# Fitting a minibinder to a Halieaceae SRPBCC protein

An arginine on the face of a β-sheet, close to a lysine and a tyrosine, marked this site on a ligand-binding SRPBCC domain-containing protein from Halieaceae. The sequence shown may be one domain of that protein.

Target: MPGFVFSSTLALPLADASARLLRPPAVNAELGPWLRMTMPAPWGERPLPDWPVGRPLFRSVILLLGVLPLDLHHFRLEATGEAGFYERSSSLVMRSWRHKRLLRAAPGGTLVEDRVVFACRLPGLGSLLAPVYRAVFRHRHRRLRRWYAQVGKQAP

Starting 70-residue binder: DDDDETFYDLDNPADLAAFLASSLASDPPALARFRRIARSRGSAEAIEAYWDKYDDRVFRRQLREARRAR

Co-folded model of the target and the binder:
């Protein structure tokens, strides 16, 4: 069962990171320009902390370059709050997709951590897809670090 | 900037061991338990035991505590 963890320190306070990162448009901004997940109303318009937990919520098409469907993802949250979320989803490709994002105060700002563990429906496919999903999350973390690498030039 | 990234490949036994050590530093009995599972039954089984039984409880508590601090 493939799995990986990425962590990055962002130069903004925890409350600001929470408000910016835990929104569906922010998730798609991290995935862009390569990937986009469809987010139907009303969920695409609500912060993730406000999403209900414990049941399948909606289906999301994962699009390459905004046009080519790669997967149909069935979103389900086990937990959500201002410091992160625990996703326990499935898809056409994935028997199980488990993703935890946690935001914590840290020296220099906020530590964002993404933990992913997944199992594909086809035996052996996970080893082939693991490098792909690692690259996706590395891309997301690189974008976050570039956007939030510096607090303003005027120190407090 | 690039040095601000930490990465663990949980399929790599050394990375899994480092991740467990980092995540469970405050709970040595749990760390010992999950290391034994990883040695005896492999990384996939240790991830299942860690993720579904231990880490899930800790993660939910962290979310609750962050909500209260708000």
């Amino acid at each position: 069962m493939p799995g990986f963890v990425f962590s990055s320190t962002l130069a903004l306070p925890l409350a600001d990171a929470s408000a910016r990162l835990l929104r569906p448009p922010a998730v798609n901004a991290e995935l862009g320009p390569w990937l986009r997940m469809t987010m139907p109303a009303p969920w695409g318009e609500r912060p993730l902390p406000d999403w209900p937990v414990g049941r399948p919520l909606f289906r999301s098409v994962i699009l390459l370059l905004g046009v080519l469907p790669l997967d149909l993802h069935h979103f389900r949250l086990e937990a959500t709050g201002e410091a992160g979320f625990y996703e326990r989803s499935s898809s056409l490709v994935m028997r199980s997709w488990r993703h935890k994002r946690l935001l914590r105060a840290a020296p220099g700002g906020t530590l964002v951590e993404d933990r992913v563990v997944f199992a594909c429906r086809l035996p052996g496919l996970g080893s082939l897809l693991a490098p792909v999903y690692r690259a996706v999350f590395r891309h997301r973390h690189r974008r976050l670090r570039r956007w939030y690498a510096q607090v303003g030039k005027q120190a407090p | 900037d690039d040095d601000d990234e930490t990465f663990y490949d949980l399929d790599n036994p050394a990375d899994l061991a480092a991740f467990l050590a980092s995540s469970l530093a405050s709970d040595p009995p749990a760390l010992a338990r999950f290391r034994r599972i990883a040695r005896s039954r492999g990384s996939a089984e240790a991830i299942e035991a860690y993720w579904d039984k231990y880490d899930d409880r800790v993660f939910r508590r962290q979310l609750r505590e962050a909500r209260r601090a708000r």

All structures and outcomes here were computed rather than measured, so every effect on binding is a prediction.

That arginine was the target's R115. The binder laid its third helix across R115, K100 and Y86, and paired its strand with the target's N-terminal strand. Each variant was compared with the working design, the best one up to that point.

## E5D, Y8W, D9S and D11E

Binder E5 and D9 formed salt bridges with target R145 and R134. Binder Y8 paired its backbone with target V5, and D11 rested on target P2. The predicted verdict on the four substitutions was sharply reduced binding. The variant had no reliable placement on the target. Shortening one acid and removing another may have loosened the strand, though no single cause was isolated.

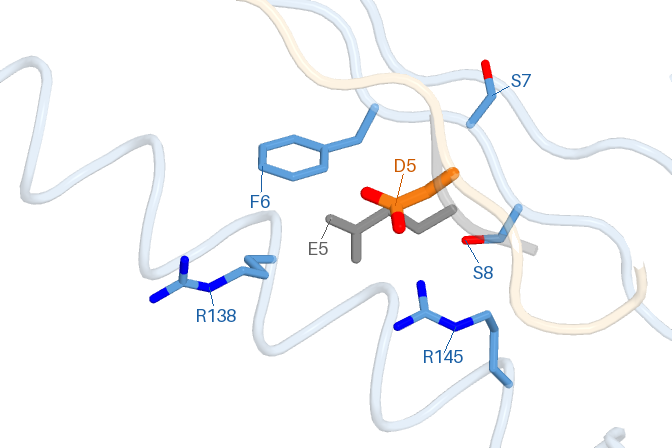
E5D near target F6, R138 and R145, with the variant overlaid on the earlier pose; the old side chain is gray, the new one orange and the target blue. Here and below, any dashes link polar atoms that lie close in one sampled model; the description keeps to bonds found in a majority of the models.

## F7Q, S23W and D52Q

Binder F7 lay against target F6 and R134, S23 grazed target R115, and D52 paired with target R98. Carrying these substitutions, the binder was predicted to be much weaker than the working design. Its position was too uncertain to read contacts from. Lost aromatic packing, a lost charge pair or crowding near R115 could each have contributed.

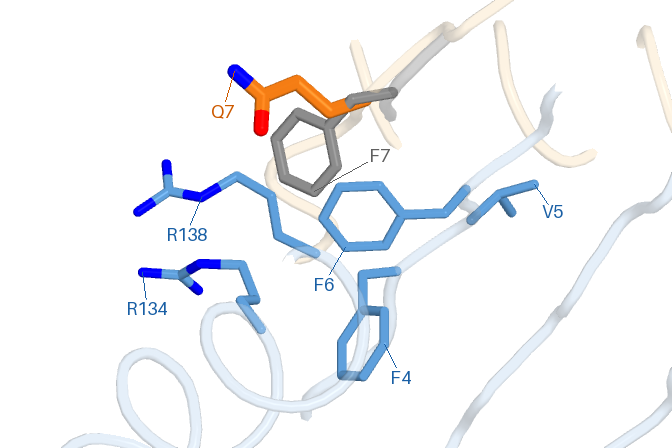
F7Q near target F6, R134 and R138, with the variant overlaid on the earlier pose.

## L10F, D11M and Q62F

Binder L10 hydrogen-bonded to the backbone of target G3 and nestled against G3, F4 and V5. Binder D11 touched target P2, and Q62 touched target L102. With this set included, the binder was expected to underperform badly. No dependable pose emerged, leaving the loss unexplained by contacts.

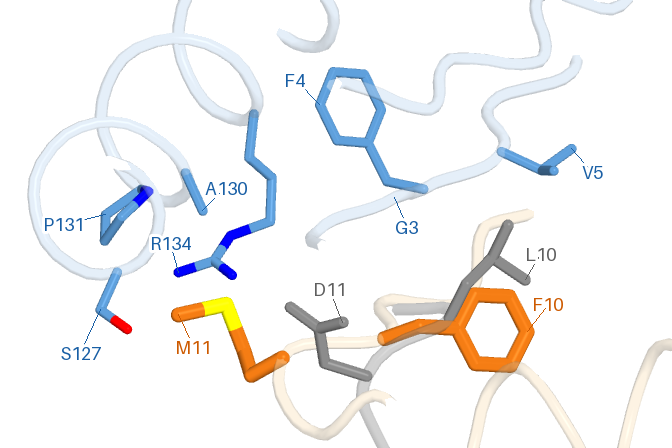
L10F and D11M near target G3, F4 and V5.

## E48D, D55I, F59Y and R60S

On the binder's third helix, E48 paired with target R98 and D55 with target K100 and R115. Binder F59 covered target F85, Y86 and K100 through L102, while R60 hydrogen-bonded to the backbone of target E78. The computed verdict was a large drop in binding.

Binder D48 and I55 made no salt bridges, Y59 kept only target K100 and L102, and S60 lost the backbone bond. Hydrogen bonds from binder Y50 to target R115 and from binder W51 to target Y86 also vanished. The damage was probably cumulative.

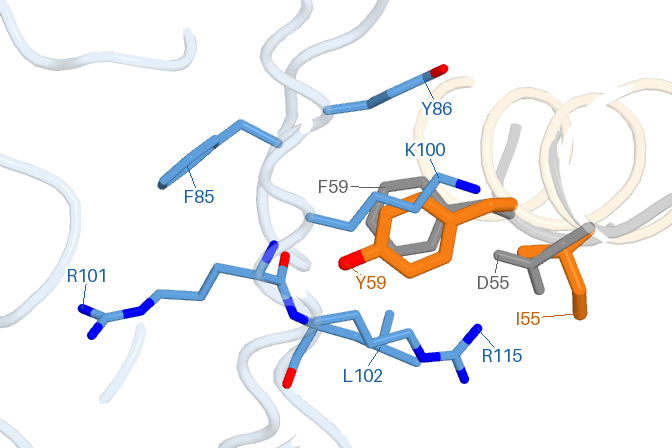
F59Y and D55I near target Y86, K100, L102 and R115.

## D9A, D52L and L63F

Binder D9 and D52 countered target R134 and R98, and L63 fitted against target A79, T80, A83 and G84. Carrying all three substitutions, the binder was modelled as weaker. Both salt bridges disappeared, although binder L52 found target Y86, and F63 met only target T80 and G81. Binder Y50 and W51 again lost their hydrogen bonds. Nonpolar contact apparently did not repay the missing polar interactions.

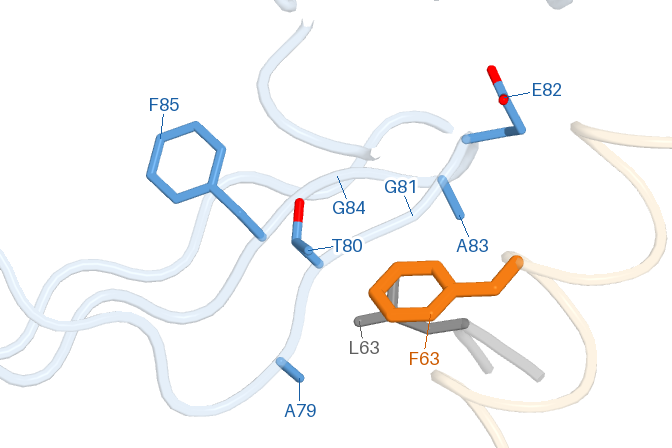
L63F near target A79, T80, G81 and A83.

## T6R, S23D and Q62F

Binder T6 paired its backbone with target S7, S23 brushed target R115, and Q62 leaned on target L102. With these substitutions included, the binder was predicted to outbind the working design, and it took over that role.

Binder R6 kept the backbone bond, D23 formed a salt bridge with target R115, and F62 spread over target A83, L102 and R104. A new charge pair and broader packing were both plausible sources of the gain. Q62F had also appeared alongside L10F and D11M, so it was evidently tolerable in different company.

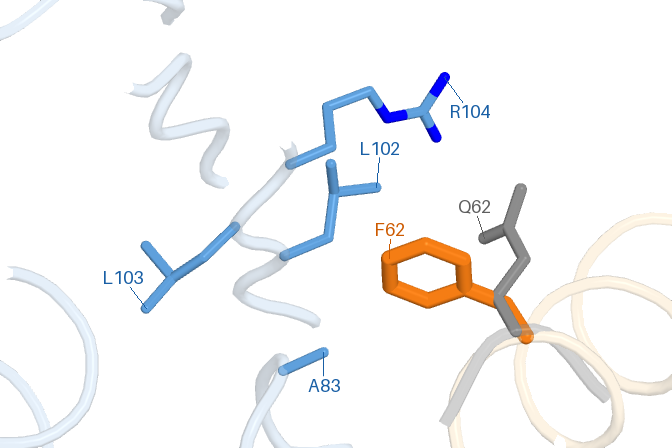
Q62F near target A83, L102 and R104.

## D52R

In the new working design, binder D52 bridged target R88 and R98. The predicted verdict on reversing its charge was greatly reduced binding. Binder R52 found no stable partner and the pose shifted, breaking the link between binder D23 and target R115. New contacts from the binder's N-terminus to target R145 did not compensate. Repulsion between arginines was the likely cause, and the earlier glutamine and leucine here had also lacked the negative charge.

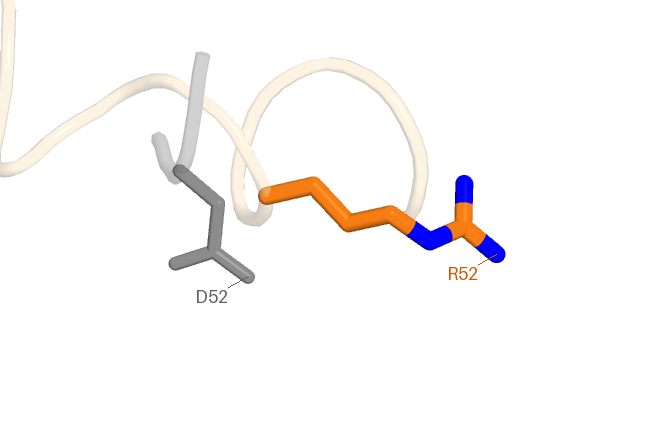
D52R, with the old binder overlaid on the new pose and no target residue close enough to draw.

## R6K, F7E, Y50W and W51F

Binder R6 paired with the backbone of target S7, and F7 touched target F6 and R134. Binder Y50 hydrogen-bonded to target R115, while W51 bonded to target Y86 and lay over the surrounding sheet. Carrying these four substitutions, the binder was predicted to be stronger, and it became the working design.

Binder K6 preserved the strand pairing. Binder E7 still touched target F6 and added a salt bridge to R138, suggesting that an acid suited this arginine-rich flank. Binder W50 lay against target R115. Binder F51 lost the bond to target Y86 but gained a backbone hydrogen bond with K100. Their separate contributions were unresolved.

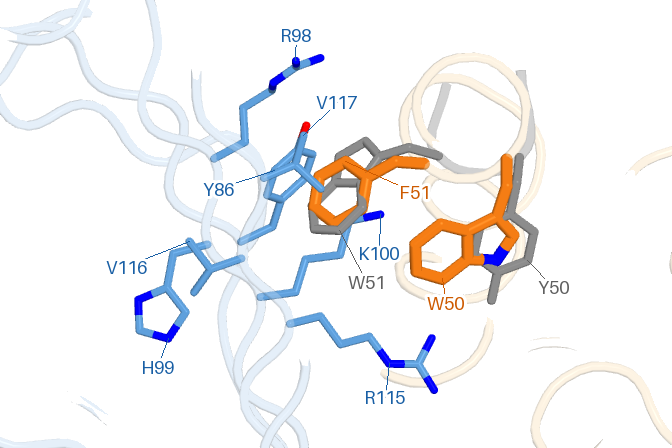
W51F and Y50W near target Y86, K100 and R115.

## F51W

Binder F51 sat against target Y86, R98, K100, R115 and V117. With tryptophan restored, the binder was expected to outbind the working design, and the substitution was carried forward.

Binder W51 regained the hydrogen bond to target Y86 and reached V116. Binder D56 also gained bonds to target Y86 and K100, although E48 lost its salt bridge to target R98. The indole probably won by offering a larger surface and an NH donor. The preceding gain therefore seemed to have come despite W51F.

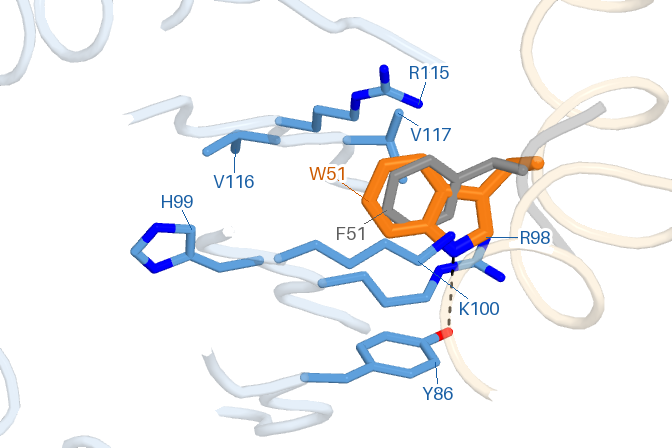
F51W near target Y86, R98, K100 and V116.

## F19W

Binder F19, on the first helix, touched target V5 and R115. The computed verdict on enlarging it was a steep loss of binding. Binder W19 retained target V5 but lost R115. The bulkier ring may have fitted poorly, though this modest contact change did not fully explain so large an effect.

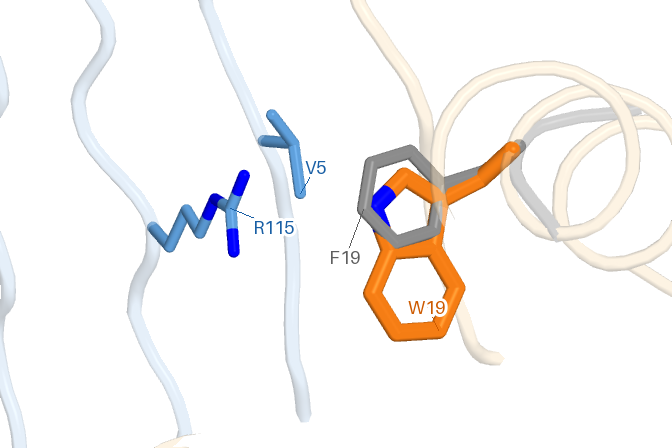
F19W near target V5 and R115.

## D1S

Binder D1, at the N-terminus, had no lasting contact with the target. Carrying D1S, the binder was predicted to be about as strong as the working design, which was retained. Serine made no lasting contact either, consistent with a position outside the interface.

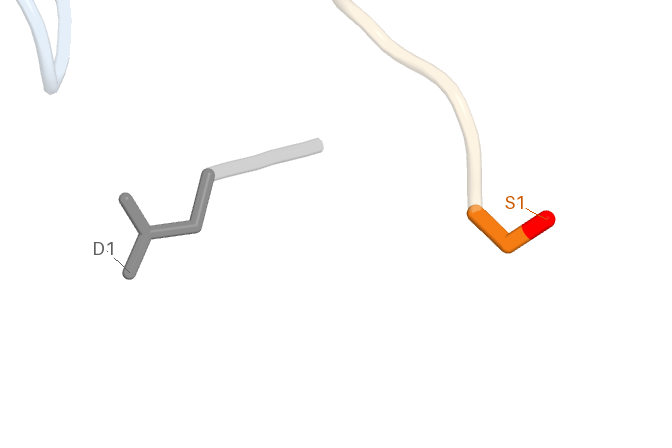
D1S, with the old binder overlaid on the new pose and no target residue close enough to draw.

## D9N, L10F, L63R and R70Y

Binder D9 paired with target R134, and L10 lay along target G3 through V5. Binder L63 and R70 touched the target's turn, around A79 to G84. With these substitutions included, the binder was expected to fall far behind.

Binder N9 kept a hydrogen bond to target R134 without the charge pairing, and F10 traded target F4 for V117. Binder R63 held only target A79, and Y70 lost contact. Weakening both ends of the interface together probably accounted for the decline.

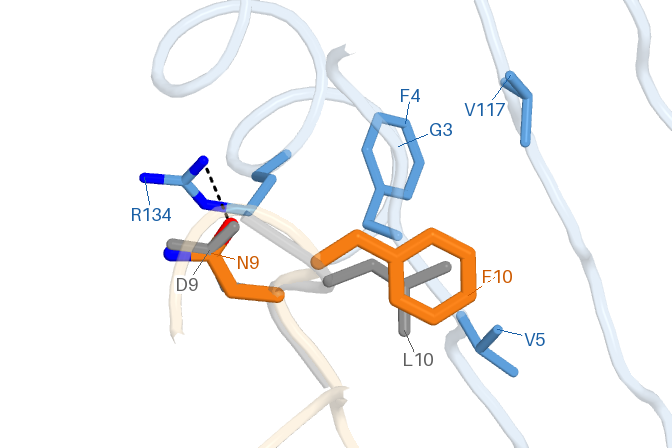
L10F and D9N near target G3, F4, V117 and R134.

## D11Y, D55S and L63F

Binder D11 touched target P2, D55 bridged target K100 and R115, and L63 filled the turn near target A83. The predicted verdict was much poorer binding. No trustworthy pose remained. Removing the acid between two basic residues was a plausible cause, as with D55I, but neither substitution was tested alone.

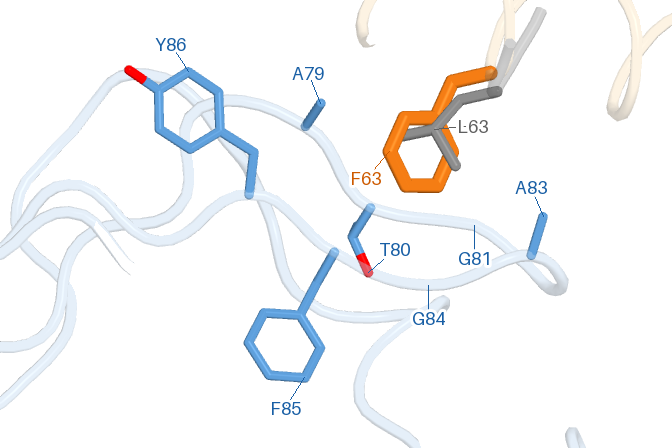
L63F near target A79, T80, A83 and G84.

## D1E, E7R, Y8L and E48M

Binder D1 was free, E7 paired with target R138, Y8 lay on target V5, and E48 touched target M1. Carrying this set, the binder was modelled as far weaker. It could not be placed with confidence. An arginine facing the target's R134 and R138 may have been repelled, although the other substitutions could have shared the blame.

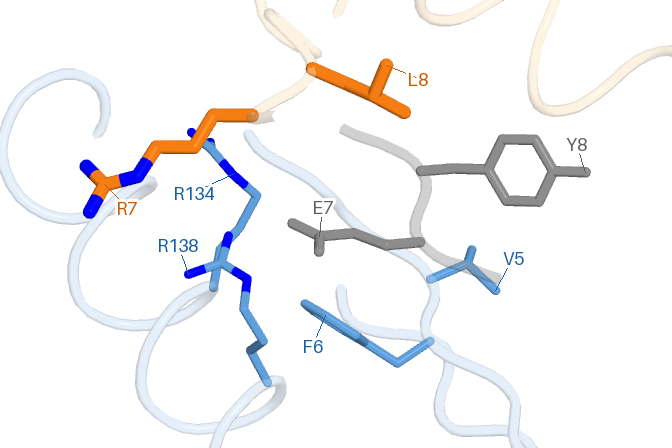
E7R and Y8L near target V5, R134 and R138, with the variant overlaid on the earlier pose.

## I47E

Binder I47 made only glancing contact with target M1 and V117. With I47E included, the binder was predicted to underperform by a wide margin. Glutamate found no steady partner, binder W50 left target R115, and binder W51 left target Y86. The isoleucine may have supported those tryptophans, a nonpolar role poorly suited to a charged side chain.

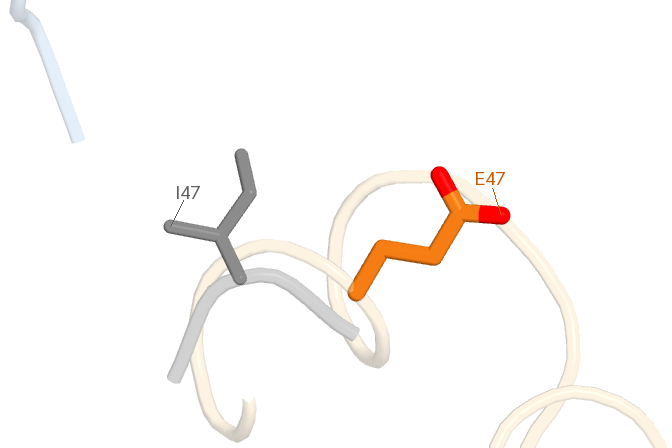
I47E, with the old binder overlaid on the new pose and no target residue close enough to draw.

## E48D, F59Y and R70Q

Binder E48 touched target M1, F59 covered the sheet around target Y86 and L102, and R70 touched target E82. The computed verdict was severely reduced binding. The pose moved, none of the new side chains held contact, and binder W51 lost its bond to target Y86. A hydroxyl may have been unwelcome at binder position 59, but F59Y was only ever tried together with E48D.

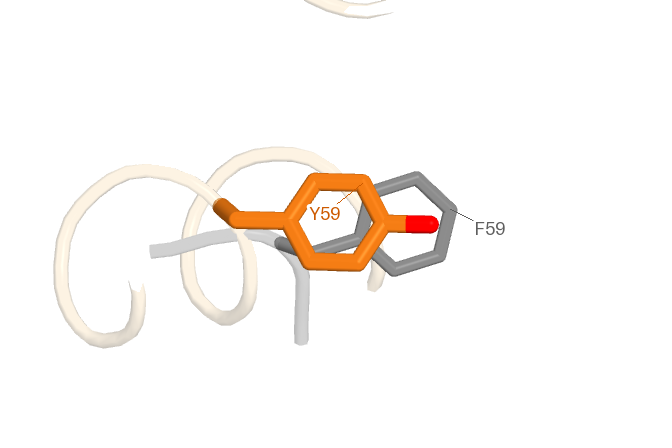
F59Y, with the old binder overlaid on the new pose and no target residue close enough to draw.

## What the target wanted

The best design was the one produced by F51W. It differed from the start by T6K, F7E, S23D, Y50W and Q62F, and was predicted to bind far better, with a confidently modelled interface.

Final binder: DDDDEKEYDLDNPADLAAFLASDLASDPPALARFRRIARSRGSAEAIEAWWDKYDDRVFRRFLREARRAR

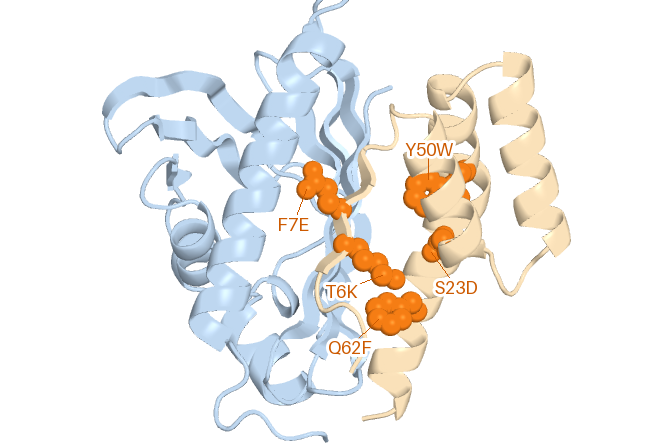
The final complex, with the target pale blue, the binder pale orange and side chains that differ from the start as orange spheres.

The predictions favored a binder strand whose positions 6, 8 and 10 paired with the backbone of target S7, V5 and G3. They also favored acids opposite the target's basic residues: binder E5, E7 and D9 for target R145, R138 and R134, and binder D23, D52, D55 and D56 for target R115, R98 and K100.

Across the sheet, they favored binder W51 bonded to target Y86, with F19 and W50 against target R115 and a nonpolar I47 nearby. Binder F59, F62 and L63 covered the patch around target L102 and A83.

Single substitutions argued against a positive charge at binder position 52, an acid at 47, a larger ring at 19 and a smaller ring at 51. Less directly, combined substitutions argued against neutralizing binder D9 or D55, or replacing L10, F59 or L63.